# Mutating a minibinder against a MazG domain protein

The binder covered a mostly helical surface of a MazG nucleotide pyrophosphohydrolase domain protein, where aromatic and aliphatic side chains were bordered by loops and charged residues. All structures and binding outcomes here were computed, not measured.

Target sequence: MNKTIQELVPLIQEWAKERGIFDKSTPFDQLLKTHEEVGELIKACYDNDKPAIQDAIGDVMVTLINYCYKKRIDVLEQINDVLTFERKRENSKVVLALSIQDSLTRLMNANFRLLGIGGETPFLYFYEIITMIGYLDDIAFLESTTIEECLNIAYNEIKNRKGKMINRKFIKDEK

Starting binder, 65 residues: SIEDLVKKIVDQLYSVTDPEELKKVVDRAIKELEKEIEKNKDDEKFQRIGTKVLKALKFLEEELD

A model of the two together, with the target as the first chain:
Amino acid sequence: MNKTIQELVPLIQEWAKERGIFDKSTPFDQLLKTHEEVGELIKACYDNDKPAIQDAIGDVMVTLINYCYKKRIDVLEQINDVLTFERKRENSKVVLALSIQDSLTRLMNANFRLLGIGGETPFLYFYEIITMIGYLDDIAFLESTTIEECLNIAYNEIKNRKGKMINRKFIKDEK
Amino acid sequence: SIEDLVKKIVDQLYSVTDPEELKKVVDRAIKELEKEIEKNKDDEKFQRIGTKVLKALKFLEEELD
Repeated sequence: MNKTIQELVPLIQEWAKERGIFDKSTPFDQLLKTHEEVGELIKACYDNDKPAIQDAIGDVMVTLINYCYKKRIDVLEQINDVLTFERKRENSKVVLALSIQDSLTRLMNANFRLLGIGGETPFLYFYEIITMIGYLDDIAFLESTTIEECLNIAYNEIKNRKGKMINRKFIKDEK
Repeated sequence: SIEDLVKKIVDQLYSVTDPEELKKVVDRAIKELEKEIEKNKDDEKFQRIGTKVLKALKFLEEELD
């Protein structure tokens, strides 16, 4: 049974909380995980592999949801803002995925610099979050899918997954 | 457009590493955005996004003080 994004976000946040992700990692640790997942997305787009693209979109979204939670950014609000931003049209999935990497790099730099100023501050990062989500939505559209469908796939894979935090990373148990 | 203005503000913030210069950039961005929000009262998208950005900038301003 598929859930709405509104239903999925709290469930994903609760999953992350139960596994210690929020207590045992920094917001930047989540962006490092985002970087890993964007790498998988770029490869999946280059390979034109729809199941891998769907998996990667969902995984990127999970990391962004967790990042937003740590930064006290309302990720549902950011998804809604995607509907209001006009974006330049791009029909290449690879270019879109590379554009996500560009946006992520800017976010990682800003997060690192501003963290040094005095703590975790809600900030203009929503622009880069909205931008990345928008490009994810564009890729999903080109693949005849949705972010919501991709998130359902991701949630169904993680909801019973067990593991523990080691060295600020979530290490899944073997299944 | 609000997208262009937000991008400009974000680019300015990304270009600065010195905390004192960052304070100046934030102050100028707040003033410019307040002016543009008032100028664009009839643009619902500008109001919504602009107000959100302004709130974030003011929060950052307080953290830098």

In the starting model, binder helix 1 lay against target Phe123, Leu124 and Tyr127 and reached Arg106, Arg113 and Glu128. Helix 3 ran from target Asp81 and Phe85 past Phe126 to Thr121, while helix 2 touched target Ile117.

## Candidate 1: L64I

After L64I, the predicted interface was about as stable as before. Binder Leu64, at the end of helix 3, had rested against target Ile117, which isoleucine only grazed. Binder Val16 gained a backbone hydrogen bond to target Arg113, but the starting design remained the running best.

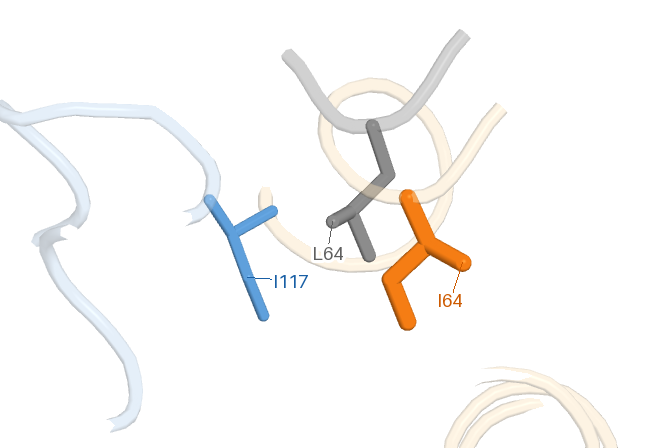
L64I beside target Ile117, with the old side chain gray, the new one orange and target residues blue. The close-ups each come from a single predicted structure, whose polar contacts are dashed; the text goes by what most predictions agree on, which may be fewer bonds.

## Candidate 2: L60F

For L60F, predicted binding held steady. Leucine and phenylalanine at this helix 3 position both leaned on target Thr121, so the larger ring apparently found nothing more to use. The mutation was not kept.

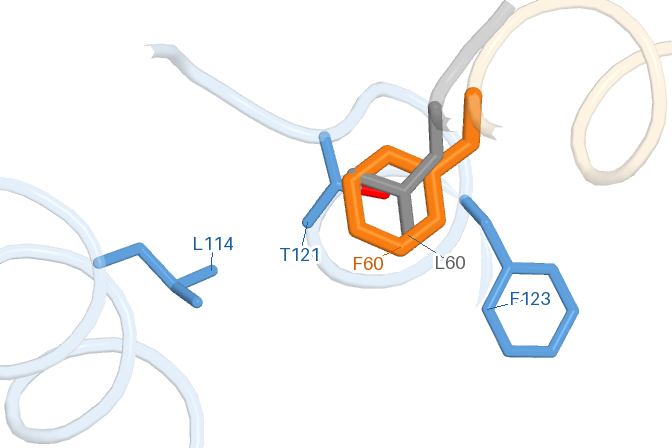
L60F with target Leu114, Thr121 and Phe123.

## Candidate 3: V53F and L60E

Together, V53F and L60E raised the predicted affinity greatly. In helix 3, binder Val53 had reached only target Phe126, whereas Phe53 met Phe123, Phe126 and Tyr127, plausibly filling out that aromatic cluster. Binder Glu60 kept the contact with target Thr121 and added a hydrogen bond to its backbone, which a leucine side chain cannot make.

In helix 1, Val6 gained contact with target Phe85, and Glu3 approached the like-charged target Glu86. This comparison could not divide the credit between the mutations, and both entered the running best.

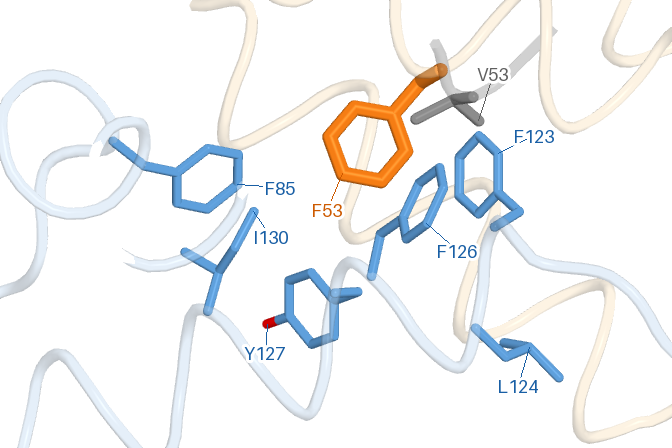
V53F among target Phe85, Phe123, Phe126 and Tyr127.

## Candidate 4: Y14H

The computed verdict on Y14H was that it destabilized binding. Binder Tyr14, in helix 1, had lain against target Arg106, Leu124 and Glu128, hydrogen bonding to Glu128 and, through backbone, to Arg113. Histidine kept those bonds and added one to Arg106, while binder Asp11 gained a salt bridge to the same arginine.

However, the packing against Glu128 disappeared, and binder Val10 left target Leu124. The new polar contacts apparently could not make up for the smaller ring's fit, so tyrosine stayed.

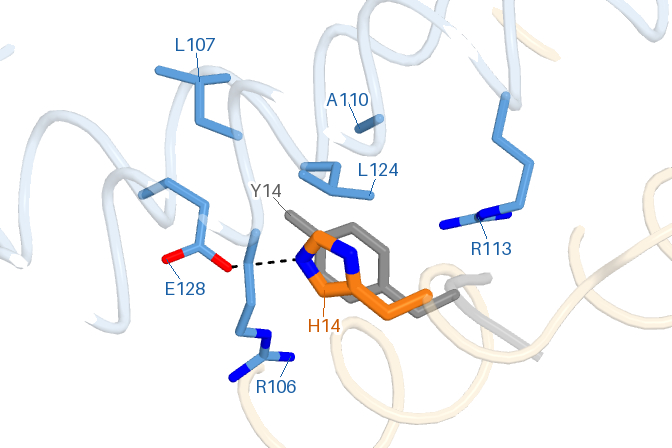
Y14H with target Arg106, Arg113, Leu124 and Glu128.

## Candidate 5: Y14V

Y14V brought a large predicted loss in complex formation and was dropped. Valine retained the backbone bond to target Arg113 and the contact with Leu124, but lost Arg106 and Glu128. It was probably too short to span this site, and it had no hydroxyl to offer the carboxylate.

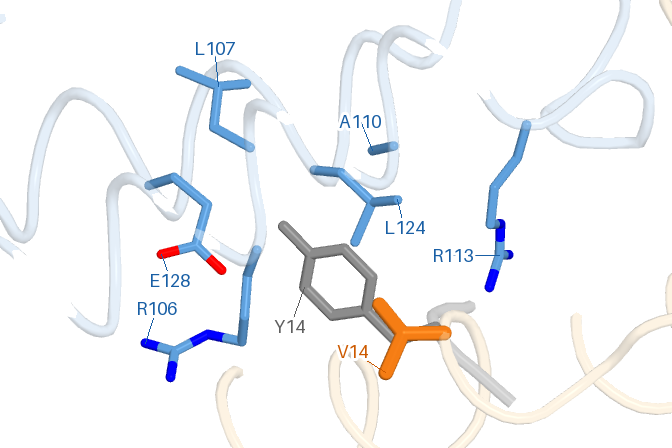
Y14V with target Arg106, Arg113, Leu124 and Glu128.

## Candidate 6: I9Q

The modelled interface was less stable after I9Q. Both side chains at this helix 1 position touched target Phe123, but a polar amide was probably a poorer partner for that ring than isoleucine's hydrocarbon. Binder Tyr14 also lost its backbone bond to target Arg113. Ile9 was retained.

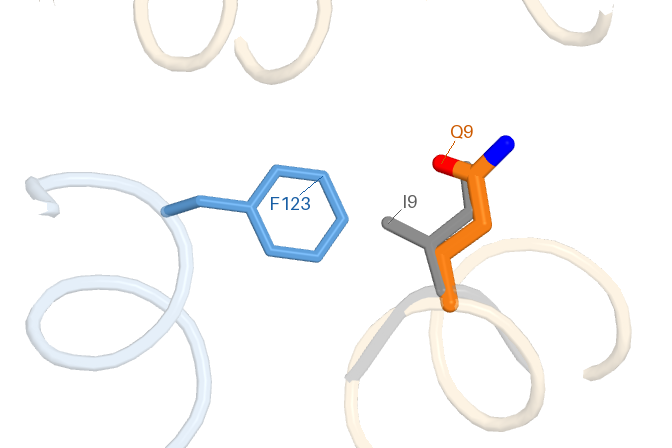
I9Q next to target Phe123.

## Candidate 7: L22M

With L22M, expected binding was essentially unchanged. Methionine in helix 2 sat against target Ile117 as leucine had, consistent with one hydrophobic side chain standing in for another. The running best kept leucine.

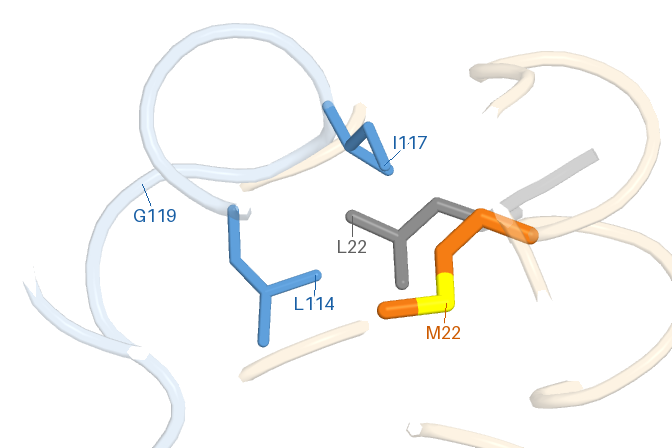
L22M with target Leu114, Ile117 and Gly119.

## Candidate 8: V6I

Relative to the running best, V6I neither raised nor lowered the predicted affinity appreciably. Either residue in helix 1 contacted target Phe85, Phe123 and Tyr127, so the extra carbon reached no new partner. Binder Lys7 lost contact with Tyr127, and the mutation was left behind.

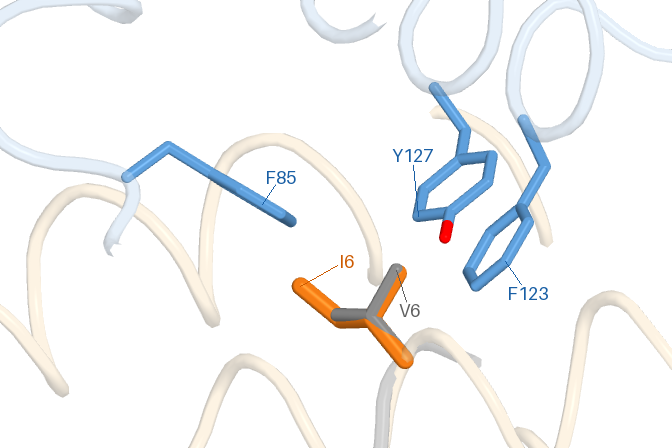
V6I among target Phe85, Phe123 and Tyr127.

## Candidate 9: K7W

K7W was predicted to be strongly destabilizing and was discarded. Binder Lys7, in helix 1, had lain along target Tyr127, which tryptophan hardly reached, and binder Lys45 lost contact with target Thr84. The bulky indole may have fitted poorly, but the contacts did not explain so large a penalty: V6I had also separated Lys7 from Tyr127, without evident cost.

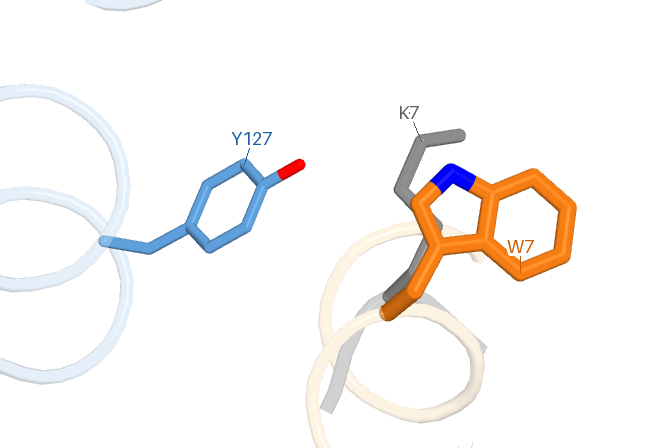
K7W beside target Tyr127.

## Candidate 10: K45I

K45I made no real difference to predicted complex formation. Binder Lys45, in helix 3, had touched target Thr84 and formed a salt bridge with Glu86, while isoleucine merely brushed Thr84. Either the bridge was worth little, as is common near solvent, or new contacts such as binder Lys52 with target Glu77 compensated. Lysine stayed.

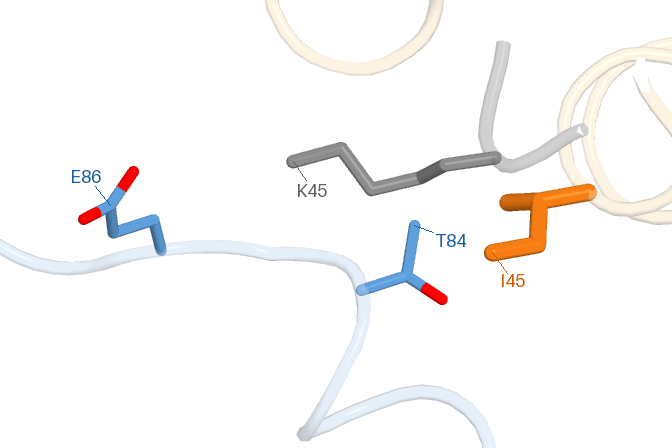
K45I with target Thr84 and Glu86.

## Candidate 11: T17I and D18Y

After T17I and D18Y, the interface was predicted to be far less stable, and the binder could not be placed reliably. Binder Thr17 and Asp18, in the loop after helix 1, had only skimmed target Ile117, with Thr17 also near Arg113. Small polar residues often support turns and helix starts, so the binder's own shape may have suffered. Neither mutation could be blamed individually, and neither was kept.

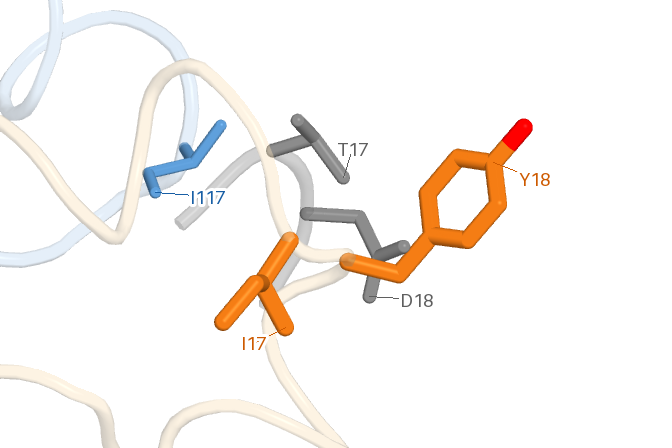
T17I and D18Y near target Ile117, with the variant laid onto the earlier design's pose.

## Candidate 12: L13M

For L13M, predicted binding was stronger, and the mutation joined the running best. Methionine in helix 1 kept leucine's contacts with target Phe123 and Leu124, although binder positions 13 and 14 lost their backbone bonds to target Arg113. Binder Lys45 exchanged packing against target Thr84 for a hydrogen bond to its backbone. The flexible methionine may have settled better on the hydrophobic surface, but the contacts alone did not explain the gain.

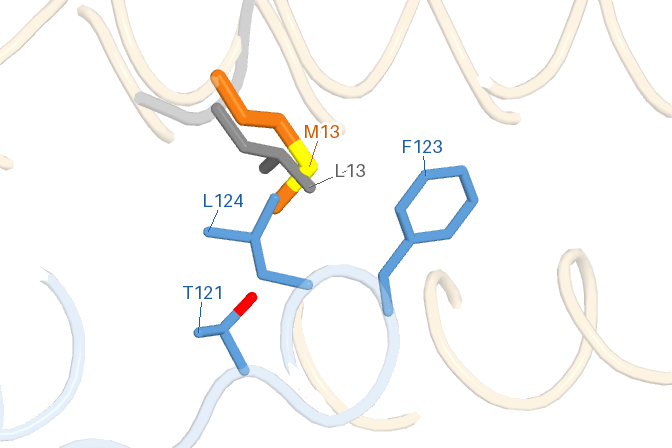
L13M with target Thr121, Phe123 and Leu124.

## Candidate 13: K45R

K45R left the computed affinity about level with the running best and was not adopted. Arginine preserved lysine's bond to the backbone of target Thr84 and its salt bridge with Glu86, adding packing against both. Together with K45I, this suggested a tolerant position.

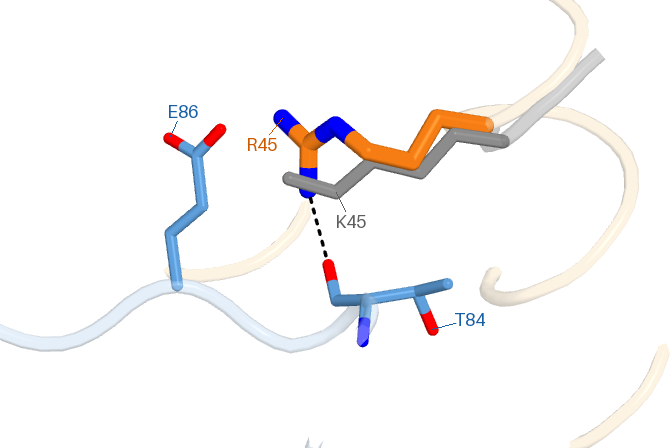
K45R with target Thr84 and Glu86.

## Candidate 14: P19R

The prediction for P19R was that it stabilized binding, and it was carried forward. Binder Pro19, at the start of helix 2, had no persistent target contact, and arginine only grazed target Ile117 and Gly118. Elsewhere, binder Met13 reached target Thr121, while Tyr14 met target Asn109 and recovered its backbone bond to Arg113. The benefit may therefore have come indirectly, through the seating of helix 1.

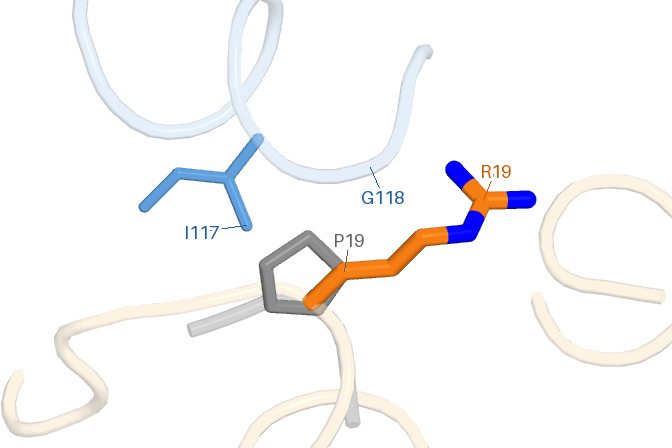
P19R near target Ile117 and Gly118.

## Candidate 15: L64V

L64V caused a large loss in modelled complex formation, so leucine stayed. Binder Leu64 by now rested on target Gly118, whereas valine made no lasting contact. Binder Tyr14 also lost target Asn109 and Leu114, and binder Glu60 lost target Pro122. Shortening the side chain may have unsettled the wider interface, though isoleucine had been tolerated in the starting design with very little contact.

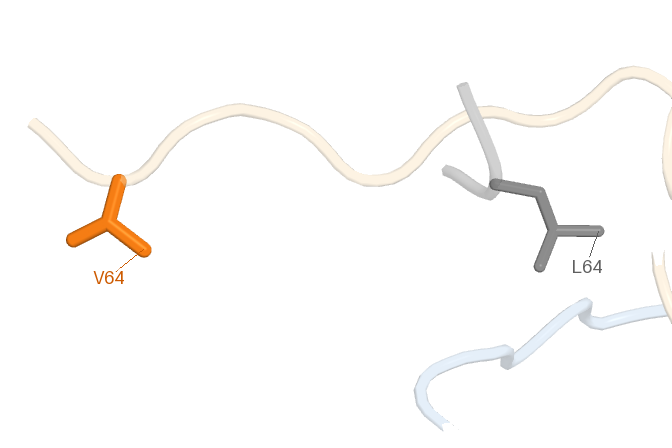
L64V with the old binder laid onto the new pose and no target residue close enough to draw.

## Candidate 16: E60L

The predicted interface was much less stable after E60L, which restored the starting residue. Binder Glu60 had contacted target Thr121 and Pro122 and hydrogen bonded to the backbone of Phe123. Leucine held none of these, and binder Tyr14 lost bonds to target Arg106 and Arg113.

A carboxylate can accept a bond from an exposed backbone amide, which may explain why glutamate suited a site where leucine and phenylalanine had performed alike. This reversal showed that the retained Glu60 mattered in its own right, while Phe53 was never tested alone.

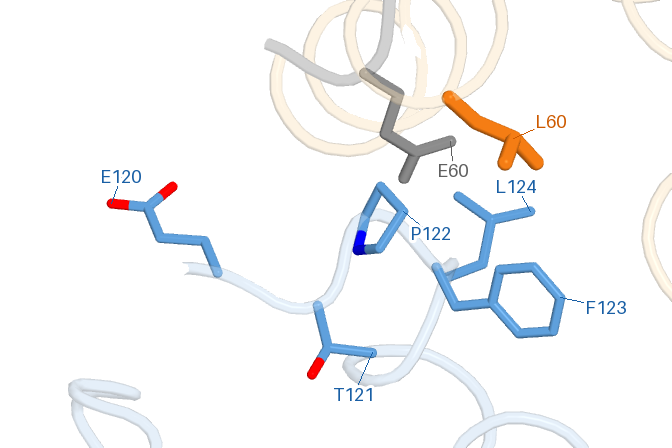
E60L with target Glu120, Thr121, Pro122, Phe123 and Leu124.

## Candidate 17: Y14W

For Y14W, predicted binding was far weaker, and tyrosine was kept. Tryptophan contacted target Arg106, Asn109, Ala110, Arg113 and Leu124, but lost the hydrogen bonds that binder Tyr14 had made with Arg106, Arg113 and Glu128. Alongside histidine and valine, this suggested that the site needed tyrosine's particular combination of ring shape and hydroxyl placement.

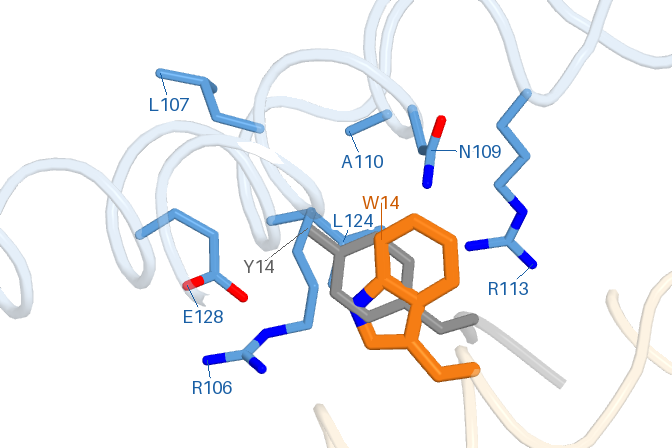
Y14W with target Arg106, Asn109, Ala110, Arg113, Leu124 and Glu128.

## The design with L13M, P19R, V53F and L60E

Candidate 14 was the overall best, with a confidently modelled interface and far better predicted binding than the start.

Final sequence: SIEDLVKKIVDQMYSVTDREELKKVVDRAIKELEKEIEKNKDDEKFQRIGTKFLKALKFEEEELD

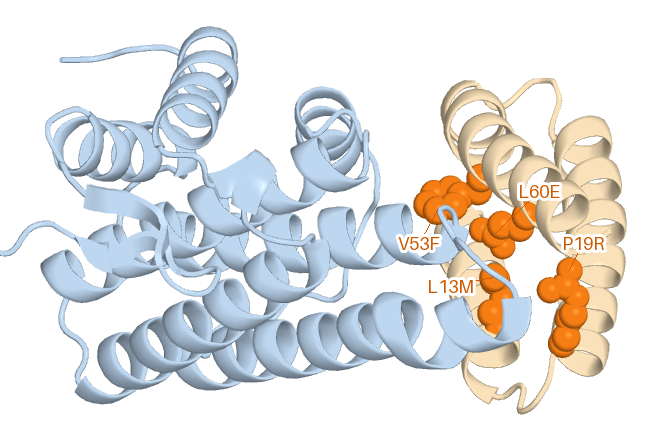
The final complex, with the target pale blue, the binder pale orange and the side chains from L13M, P19R, V53F and L60E as orange spheres.

## What this target wanted from a binder

The predictions favored hydrophobic cover over target Phe123, Leu124, Phe126 and Tyr127, supplied by binder Val6, Ile9, Val10, Met13 and Phe53. Beside that patch, they favored tyrosine at binder position 14, reaching target Arg106 and Glu128, and glutamate at 60, meeting the target backbone around Thr121 to Phe123. Arginine was preferred to proline at 19, perhaps indirectly. Binder Arg48 and Lys52 paired with the acidic edge around target Asp81, although neither was varied.

Binder position 45 tolerated different chemistries, and conservative swaps at 6 and 22 changed little. The predictions argued against replacing Tyr14, returning to leucine at 60, placing glutamine at 9 or tryptophan at 7, shortening Leu64 to valine, or combining T17I with D18Y in the loop.